The starting design is a 64-residue minibinder with four helices, modelled against an M67 family peptidase from Paenibacillus ginsengarvi. Every structure and binding effect described here is computed, and none is measured.

Target sequence: MKRKNRKERCPVQHIERSVLQAIAWHCRRELPREGCGVLLGSSQTHSANPAVITAWTPIANRAINPLASFRFDEAEWIAALYAAERDSLSVLGLFHSHPQTEAYPSEDDITGTAWDRMSYWIISYAPPYSPDSPNVRAYWLNSATNRIVPCPYKLF

Starting design: MFLKILEKYLKKASGPEEKRRYIRKAYRKMTPEEKEEFREELHFAMFIPTGAKVTAESVKELLE

This is the structural model for those sequences.
């Protein structure tokens, strides 16, 4: 039946253009390693006003196989959380790159997710894309169902 | 208190090794009660959807 449920929301994530450019350049510089980090912005107060990603912080990738996976350096992750709190910012998203695979989360990428308002961003250089023209996709994880939903985003 | 001071020093730190060093320095100055509270806070903060599981060893490695 046409259960194209219009009530199931796919909230749009807003992100400043300069932030998207910066994380793409960061991940390009990390090639052939996966780059990763956090995306930051003011906490939303009410549902009518979507939060905007206005800042970012790189996190060193400590994965054993950094060409195909990422793992946040713990000290840099902790530093980012405290800096965000000091600046009255919230973590609105995480990003990492896929140097050779498509912009889609792996099972490892979604393991352990507990934050239900965080968008997950993947910057892919897999053909036909390149370091100069990556494919950038974002996703929501539904923490209750462990499902991945595309997250449309809008540049400002 | 300590958390705000830690934020300030970590902002100035360059890269993972300096940040680790400042975290460890702050930890060594804490009272036993503060250390316990800090370890608990780190445990929860490091339980994050990043593709890496936080363990008691992860917290120990950070603070050691």

The binder gathers around the target helix that spans Glu74 to Arg86. Its first helix lies against target Ala79, Tyr82 and Arg86, while its second covers the end bearing Ala75 and Glu76. Its third helix meets target Glu74, Trp77, Ile78 and Tyr82, and its fourth reaches Ala75. The loop between the third and fourth helices extends over a neighbouring, largely hydrophobic patch of the target that includes Phe72, Trp77, Met118 and Tyr120. Each mutant is made from the best design so far and compared with it.

The first mutant changes binder Phe47 to Ser and Leu62 to Phe. Phe47, at the end of the third helix, has no stable target contact, while Leu62, in the fourth, rests on target Ala75. The result is a predicted gain, and both mutations are carried forward. Ser47 forms a backbone-to-backbone hydrogen bond with target Thr113, and Phe62 spreads across target Glu74, Ala75 and Ile78. Elsewhere, binder Phe44 meets target Trp115, binder Met46 leaves target Ile78, and binder Arg20 loses both its salt bridge to target Asp73 and its proximity to target Arg62. Broader coverage by the aromatic ring may help, but neither mutation is tested alone.

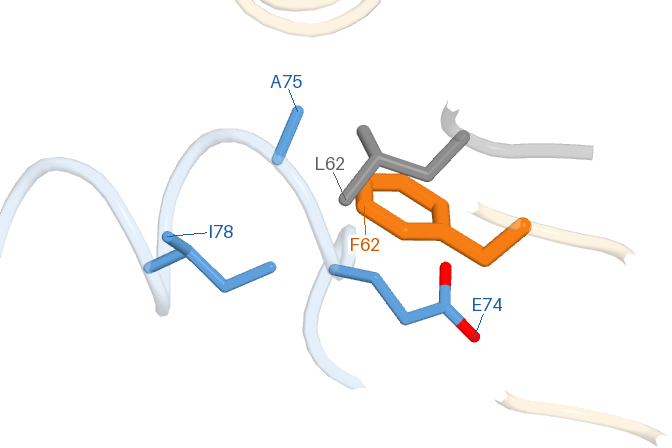
Binder Leu62 to Phe beside target Glu74, Ala75 and Ile78, with the old side chain in gray, the new one in orange and the target's residues in blue. Dashes in these pictures mark polar contacts in a single prediction; the text follows the consensus of the predictions, so the two can differ.

Binder Leu6 to Gln is paired with Arg20 to Phe. Leu6, in the first helix, lies against target Tyr82, and Arg20, in the second, only grazes target Ala75. This mutant is expected to be a much weaker binder. It cannot be placed reliably on the target, so its contacts are unknown. A polar amide may be a poor partner for the tyrosine ring, although the loss could equally come from replacing the charged arginine with an aromatic group.

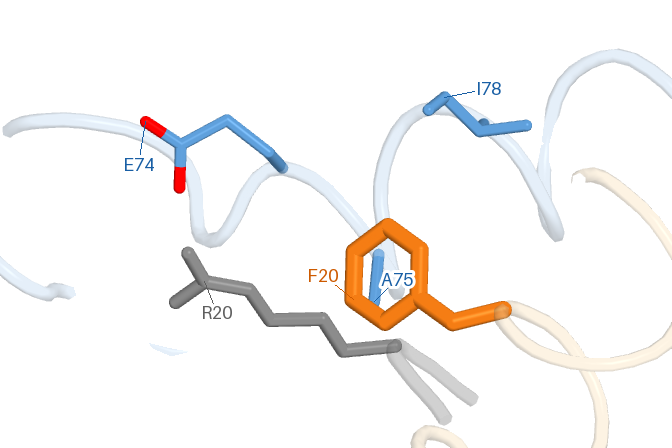
Binder Arg20 to Phe, with target Glu74, Ala75 and Ile78.

In the binder's second helix, Lys19 to Leu is combined with Ile23 to Lys. Lys19 runs along target Ala75, Glu76 and Ala79 and forms a salt bridge with Glu76, while Ile23 sits on target Ala75 and Ile78. The pair underperforms badly in silico, and no dependable binding arrangement emerges. Removing a charge pair and putting a charge against a nonpolar surface are both plausible causes.

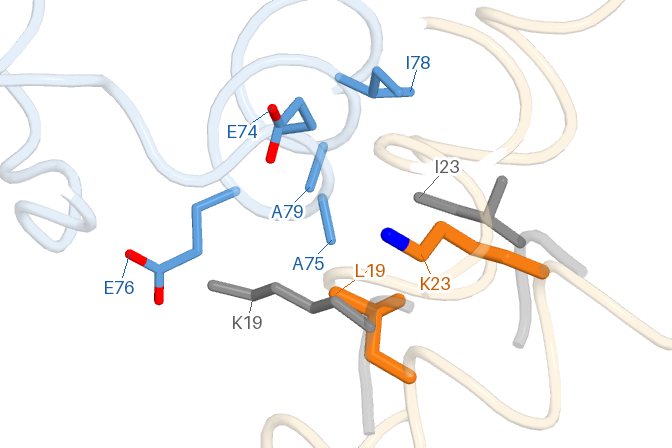
Binder Lys19 to Leu and Ile23 to Lys, overlaid on the earlier design's pose, with target Glu74, Ala75, Glu76, Ile78 and Ala79.

Binder Glu17 to Arg reverses a charge in the second helix. Glu17 forms a salt bridge with target Arg62 in the starting design but has no persistent partner in the best design so far. A predicted loss follows. Arg17 finds no lasting contact either, the hydrogen bond from binder Ser47 to target Thr113 disappears, and binder Ile48 loses touch with target Met118. A positive charge in the vicinity of target Arg62 may be unfavorable even without direct contact.

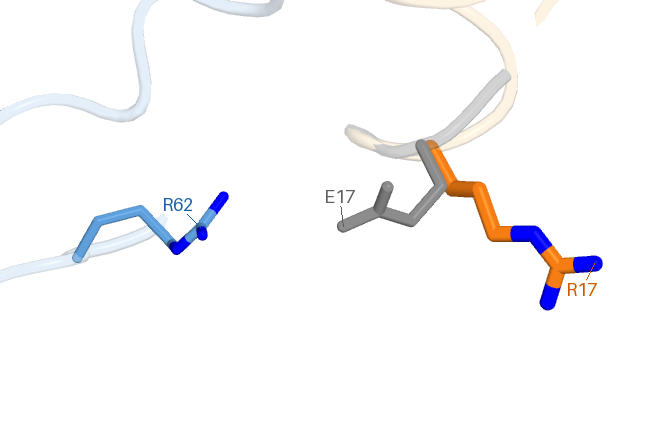
Binder Glu17 to Arg, shown with target Arg62.

Binder Glu17 to Tyr replaces the same unpartnered glutamate with a neutral aromatic residue. The mutant is expected to be a weaker binder. Tyr17 does not settle against the target, so direct contacts offer no explanation. Since both replacements remove a negative charge, the glutamate may contribute through longer-range attraction or by stabilizing its own helix.

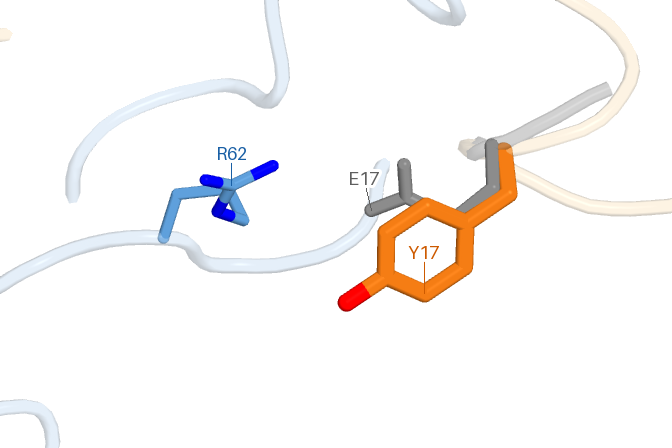
Binder Glu17 to Tyr, shown with target Arg62.

Binder Leu6 to Met alters a first-helix residue that leans on target Tyr82. This mutant outperforms its parent in silico and becomes the best design so far. Met6 touches the same tyrosine, and no other contact changes. The flexible, unbranched side chain may fit the ring more closely, and sulfur often interacts favorably with aromatic groups.

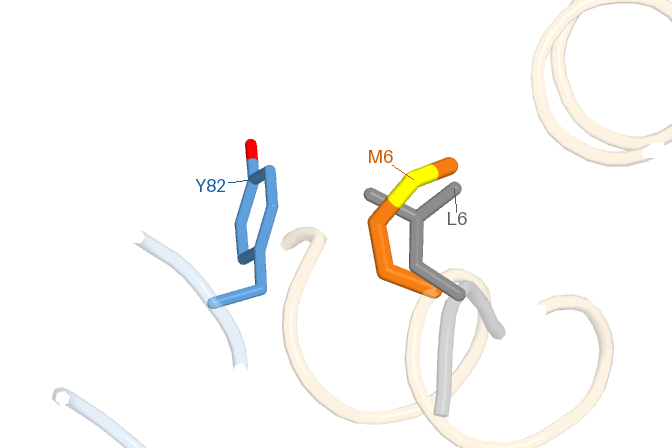
Binder Leu6 to Met next to target Tyr82.

With Met6 in place, binder Lys11 to Glu is combined with Ile48 to Met. Lys11, in the first helix, has no regular target partner, whereas Ile48, in the loop, nestles against target Trp77, Trp115 and Met118. The combination gives a predicted loss. Glu11 forms a salt bridge with target Arg86, and Met48 keeps the isoleucine's partners. These contacts do not account for the result, and they show that a new salt bridge need not bring a predicted gain.

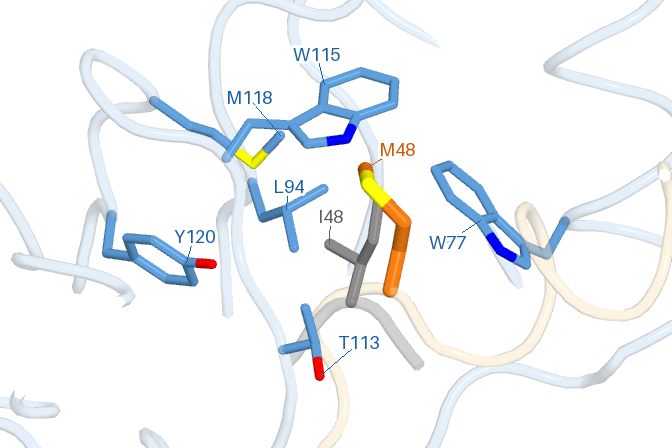
Binder Ile48 to Met among target Trp77, Trp115, Met118 and Tyr120.

Further along the binder loop, Gly51 to Ser accompanies Ala52 to Leu. Gly51 brushes target Phe70 and Arg71, and Ala52 rests against Arg71. The predicted loss is large. Both new residues hydrogen-bond to the backbone of target Gly112, Leu52 also presses against it, and the binder shifts on the target. Binder Leu10 gains contact with target Tyr82, binder Arg20 with target Asp73, and binder Lys53 with target Phe70, but binder Leu3 and Glu7 give up their contacts around target Glu85 and Arg86. The larger loop residues may force a placement that suits the first helix less well.

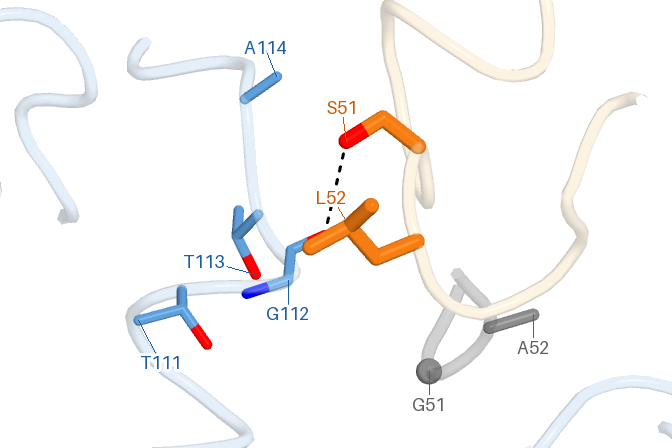
Binder Gly51 to Ser and Ala52 to Leu, with the old binder overlaid on the new pose, near target Thr111, Gly112, Thr113 and Ala114.

Another mutant joins binder Ile23 to Lys with Gly51 to Gln. Ile23 covers target Ala75 and Ile78, and Gly51 lightly touches target Phe70 and Arg71. A far weaker binder is expected, and its position on the target is uncertain. Each position has already figured in a large predicted loss, so a charge on the nonpolar patch, a bulkier loop or both could be responsible.

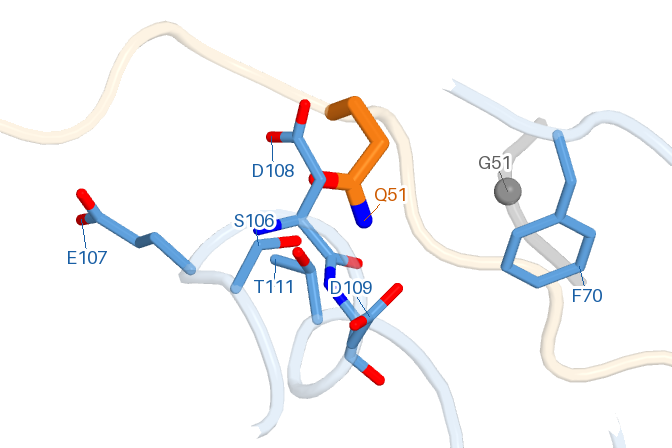
Binder Gly51 to Gln, overlaid on the earlier design's pose, with target Phe70, Ser106 through Asp109, and Thr111.

Binder Ile23 to Ala, made alone, shortens the side chain that meets target Ala75 and Ile78. It underperforms by a wide margin in silico, with no trustworthy placement of the binder. Alanine adds no charge and suits a helix, so the likely cause is lost hydrophobic bulk, at the interface or within the binder's fold. A need for substantial nonpolar packing here would also fit both mutants containing Lys23.

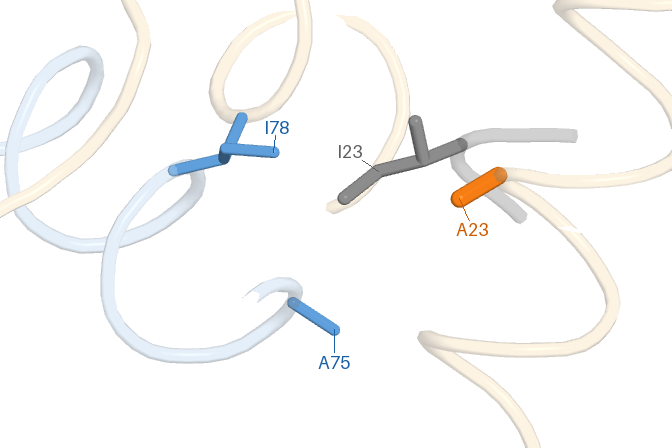
Binder Ile23 to Ala, overlaid on the earlier design's pose, with target Ala75 and Ile78.

Binder Lys19 to Tyr is tested together with Leu42 to Tyr. Lys19 pairs with target Glu76 and lies over target Ala75 and Ala79, while Leu42, in the third helix, contacts target Ile78. The outcome is a large predicted loss, and the modelled complex is too uncertain to interpret. As with leucine at position 19, the salt bridge cannot form, and the added rings may also crowd the target helix. Neither position is changed alone, so their shares remain unresolved.

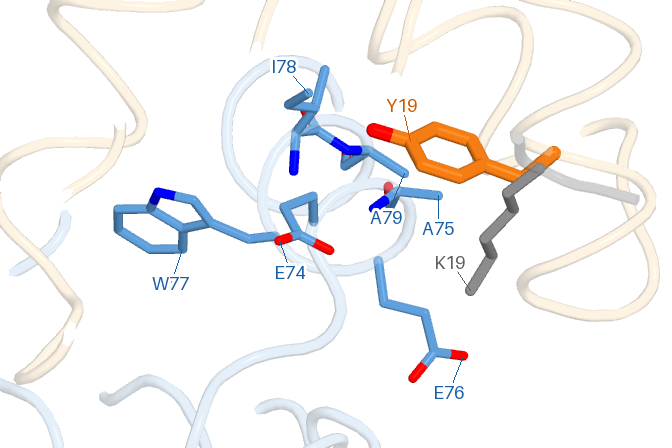
Binder Lys19 to Tyr, overlaid on the earlier design's pose, with target Glu74 through Ala79.

Binder Glu41 to Tyr replaces a third-helix residue that hydrogen-bonds to target Tyr82. Predicted binding is essentially unchanged, and the mutation is not kept. Tyr41 lies against Tyr82 in place of the hydrogen bond. Binder Phe2 picks up target Leu81 and Glu85, while binder Leu3 trades its packing against target Tyr82, Glu85 and Arg86 for a backbone hydrogen bond to Tyr82. The gains and losses appear to cancel.

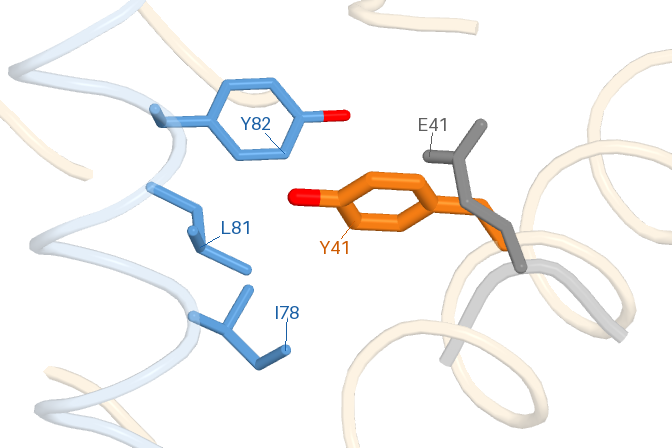
Binder Glu41 to Tyr beside target Ile78, Leu81 and Tyr82.

Binder Lys11 to Glu is next made on its own, at a site with no sustained target contact. The mutant strongly underperforms in silico. Here Glu11 has no stable partner, and the salt bridge to target Arg86 seen in the double mutant is absent. The contacts leave the loss unexplained. One possibility, consistent with both Glu11 mutants, is that the charge reversal disturbs the binder's first helix, where Glu7 lies one turn away.

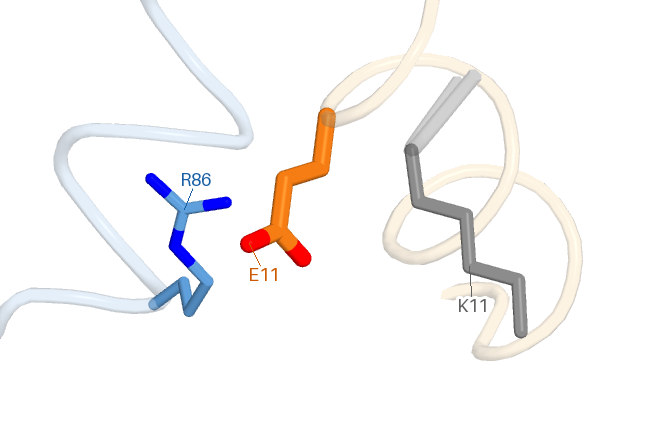
Binder Lys11 to Glu, shown with target Arg86.

Binder Ile48 to Met is also made alone, changing the loop residue that touches target Trp77, Trp115 and Met118. It performs about as well as its parent in silico, and Ile48 stays. Methionine reaches the same residues, suggesting that this patch accepts either hydrophobic shape. The result also points to Glu11 as the likelier source of the predicted loss when the two mutations are combined.

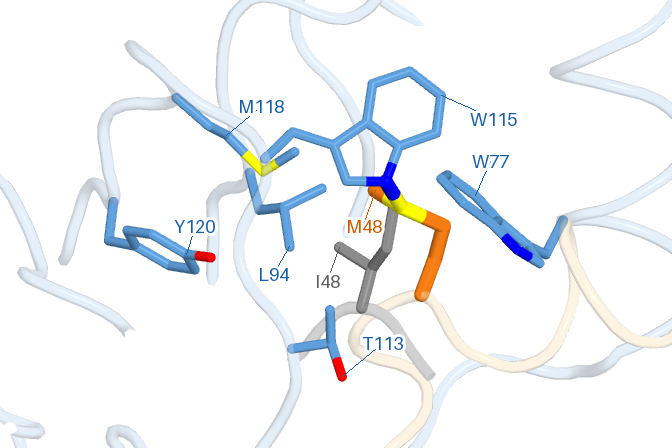
Binder Ile48 to Met with target Trp77, Leu94, Thr113, Trp115, Met118 and Tyr120.

Binder Glu7 to Gln is then paired with Ile48 to Met. Glu7, in the first helix, lies against target Arg86, and Ile48 against target Trp77, Trp115 and Met118. This mutant is expected to be a weaker binder. Met48 preserves those loop contacts, while Gln7 touches target Tyr82 and Arg86 and hydrogen-bonds to the Tyr82 backbone. Binder Leu10 also reaches target Tyr82, but binder Phe2 leaves it, and binder Leu3 leaves target Glu85 and Arg86. Because Met48 alone is neutral, Gln7 is the probable cause, perhaps by removing a negative charge beside target Arg86 and resettling the first helix.

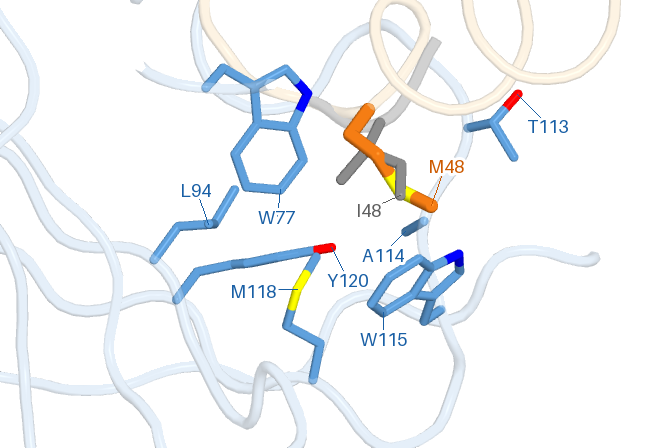
Binder Ile48 to Met near target Trp77, Ala114, Trp115, Met118 and Tyr120.

Binder Pro49 to Tyr changes a loop residue that rests on target Tyr120. There is no appreciable predicted gain or loss, so proline is retained. Tyr49 sits against target Phe72 and Trp77 and hydrogen-bonds to the Phe72 backbone, while binder Ala52 loses contact with target Arg71. The new interactions may simply offset the lost contacts and the rigidity that proline supplies.

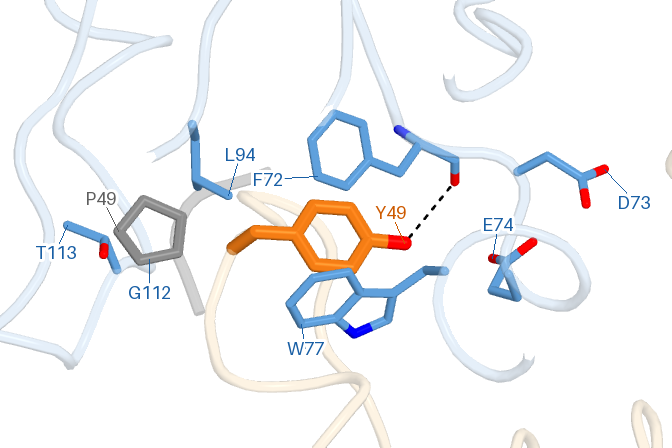
Binder Pro49 to Tyr with target Phe72, Asp73, Glu74 and Trp77.

The best design overall carries Leu6 to Met, Phe47 to Ser and Leu62 to Phe. It is expected to be a much stronger binder than the starting design, and its interface is predicted with confidence.

Final design: MFLKIMEKYLKKASGPEEKRRYIRKAYRKMTPEEKEEFREELHFAMSIPTGAKVTAESVKEFLE

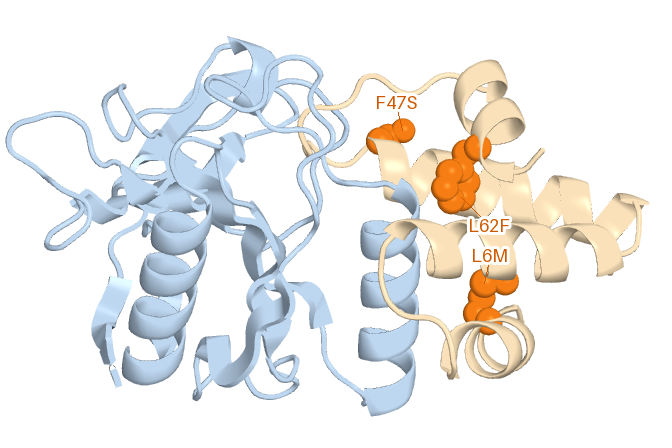
The whole final complex, with the target in pale blue, the binder in pale orange and the side chains that differ from the start as orange spheres.

For this target, the predictions favor close hydrophobic coverage of the helix face formed by Ala75, Ile78, Ala79 and Tyr82. The clearest requirement is a sizeable nonpolar side chain at binder position 23, over target Ala75 and Ile78. Binder Leu42 and Phe62 share that surface, although the predicted gain with Phe62 is seen only together with Ser47. Against target Tyr82, methionine is favored over leucine at binder position 6, while position 41 accepts either a hydrogen-bonding glutamate or a packing tyrosine. Along the edges, the favored design keeps complementary charges, with binder Lys19 at target Glu76 and binder Glu7 beside target Arg86, though the evidence for both comes from double mutants.

In the binder loop, the predictions accept isoleucine or methionine at position 48, against target Trp77, Trp115 and Met118, and proline or tyrosine at position 49. They favor keeping the small Gly51 and Ala52 pair. They disfavor trimming binder Ile23 to alanine, combinations that put polar or charged residues on the hydrophobic face, and the tested replacements of binder Lys11 and Glu17, which matter to predicted binding even without a stable target contact.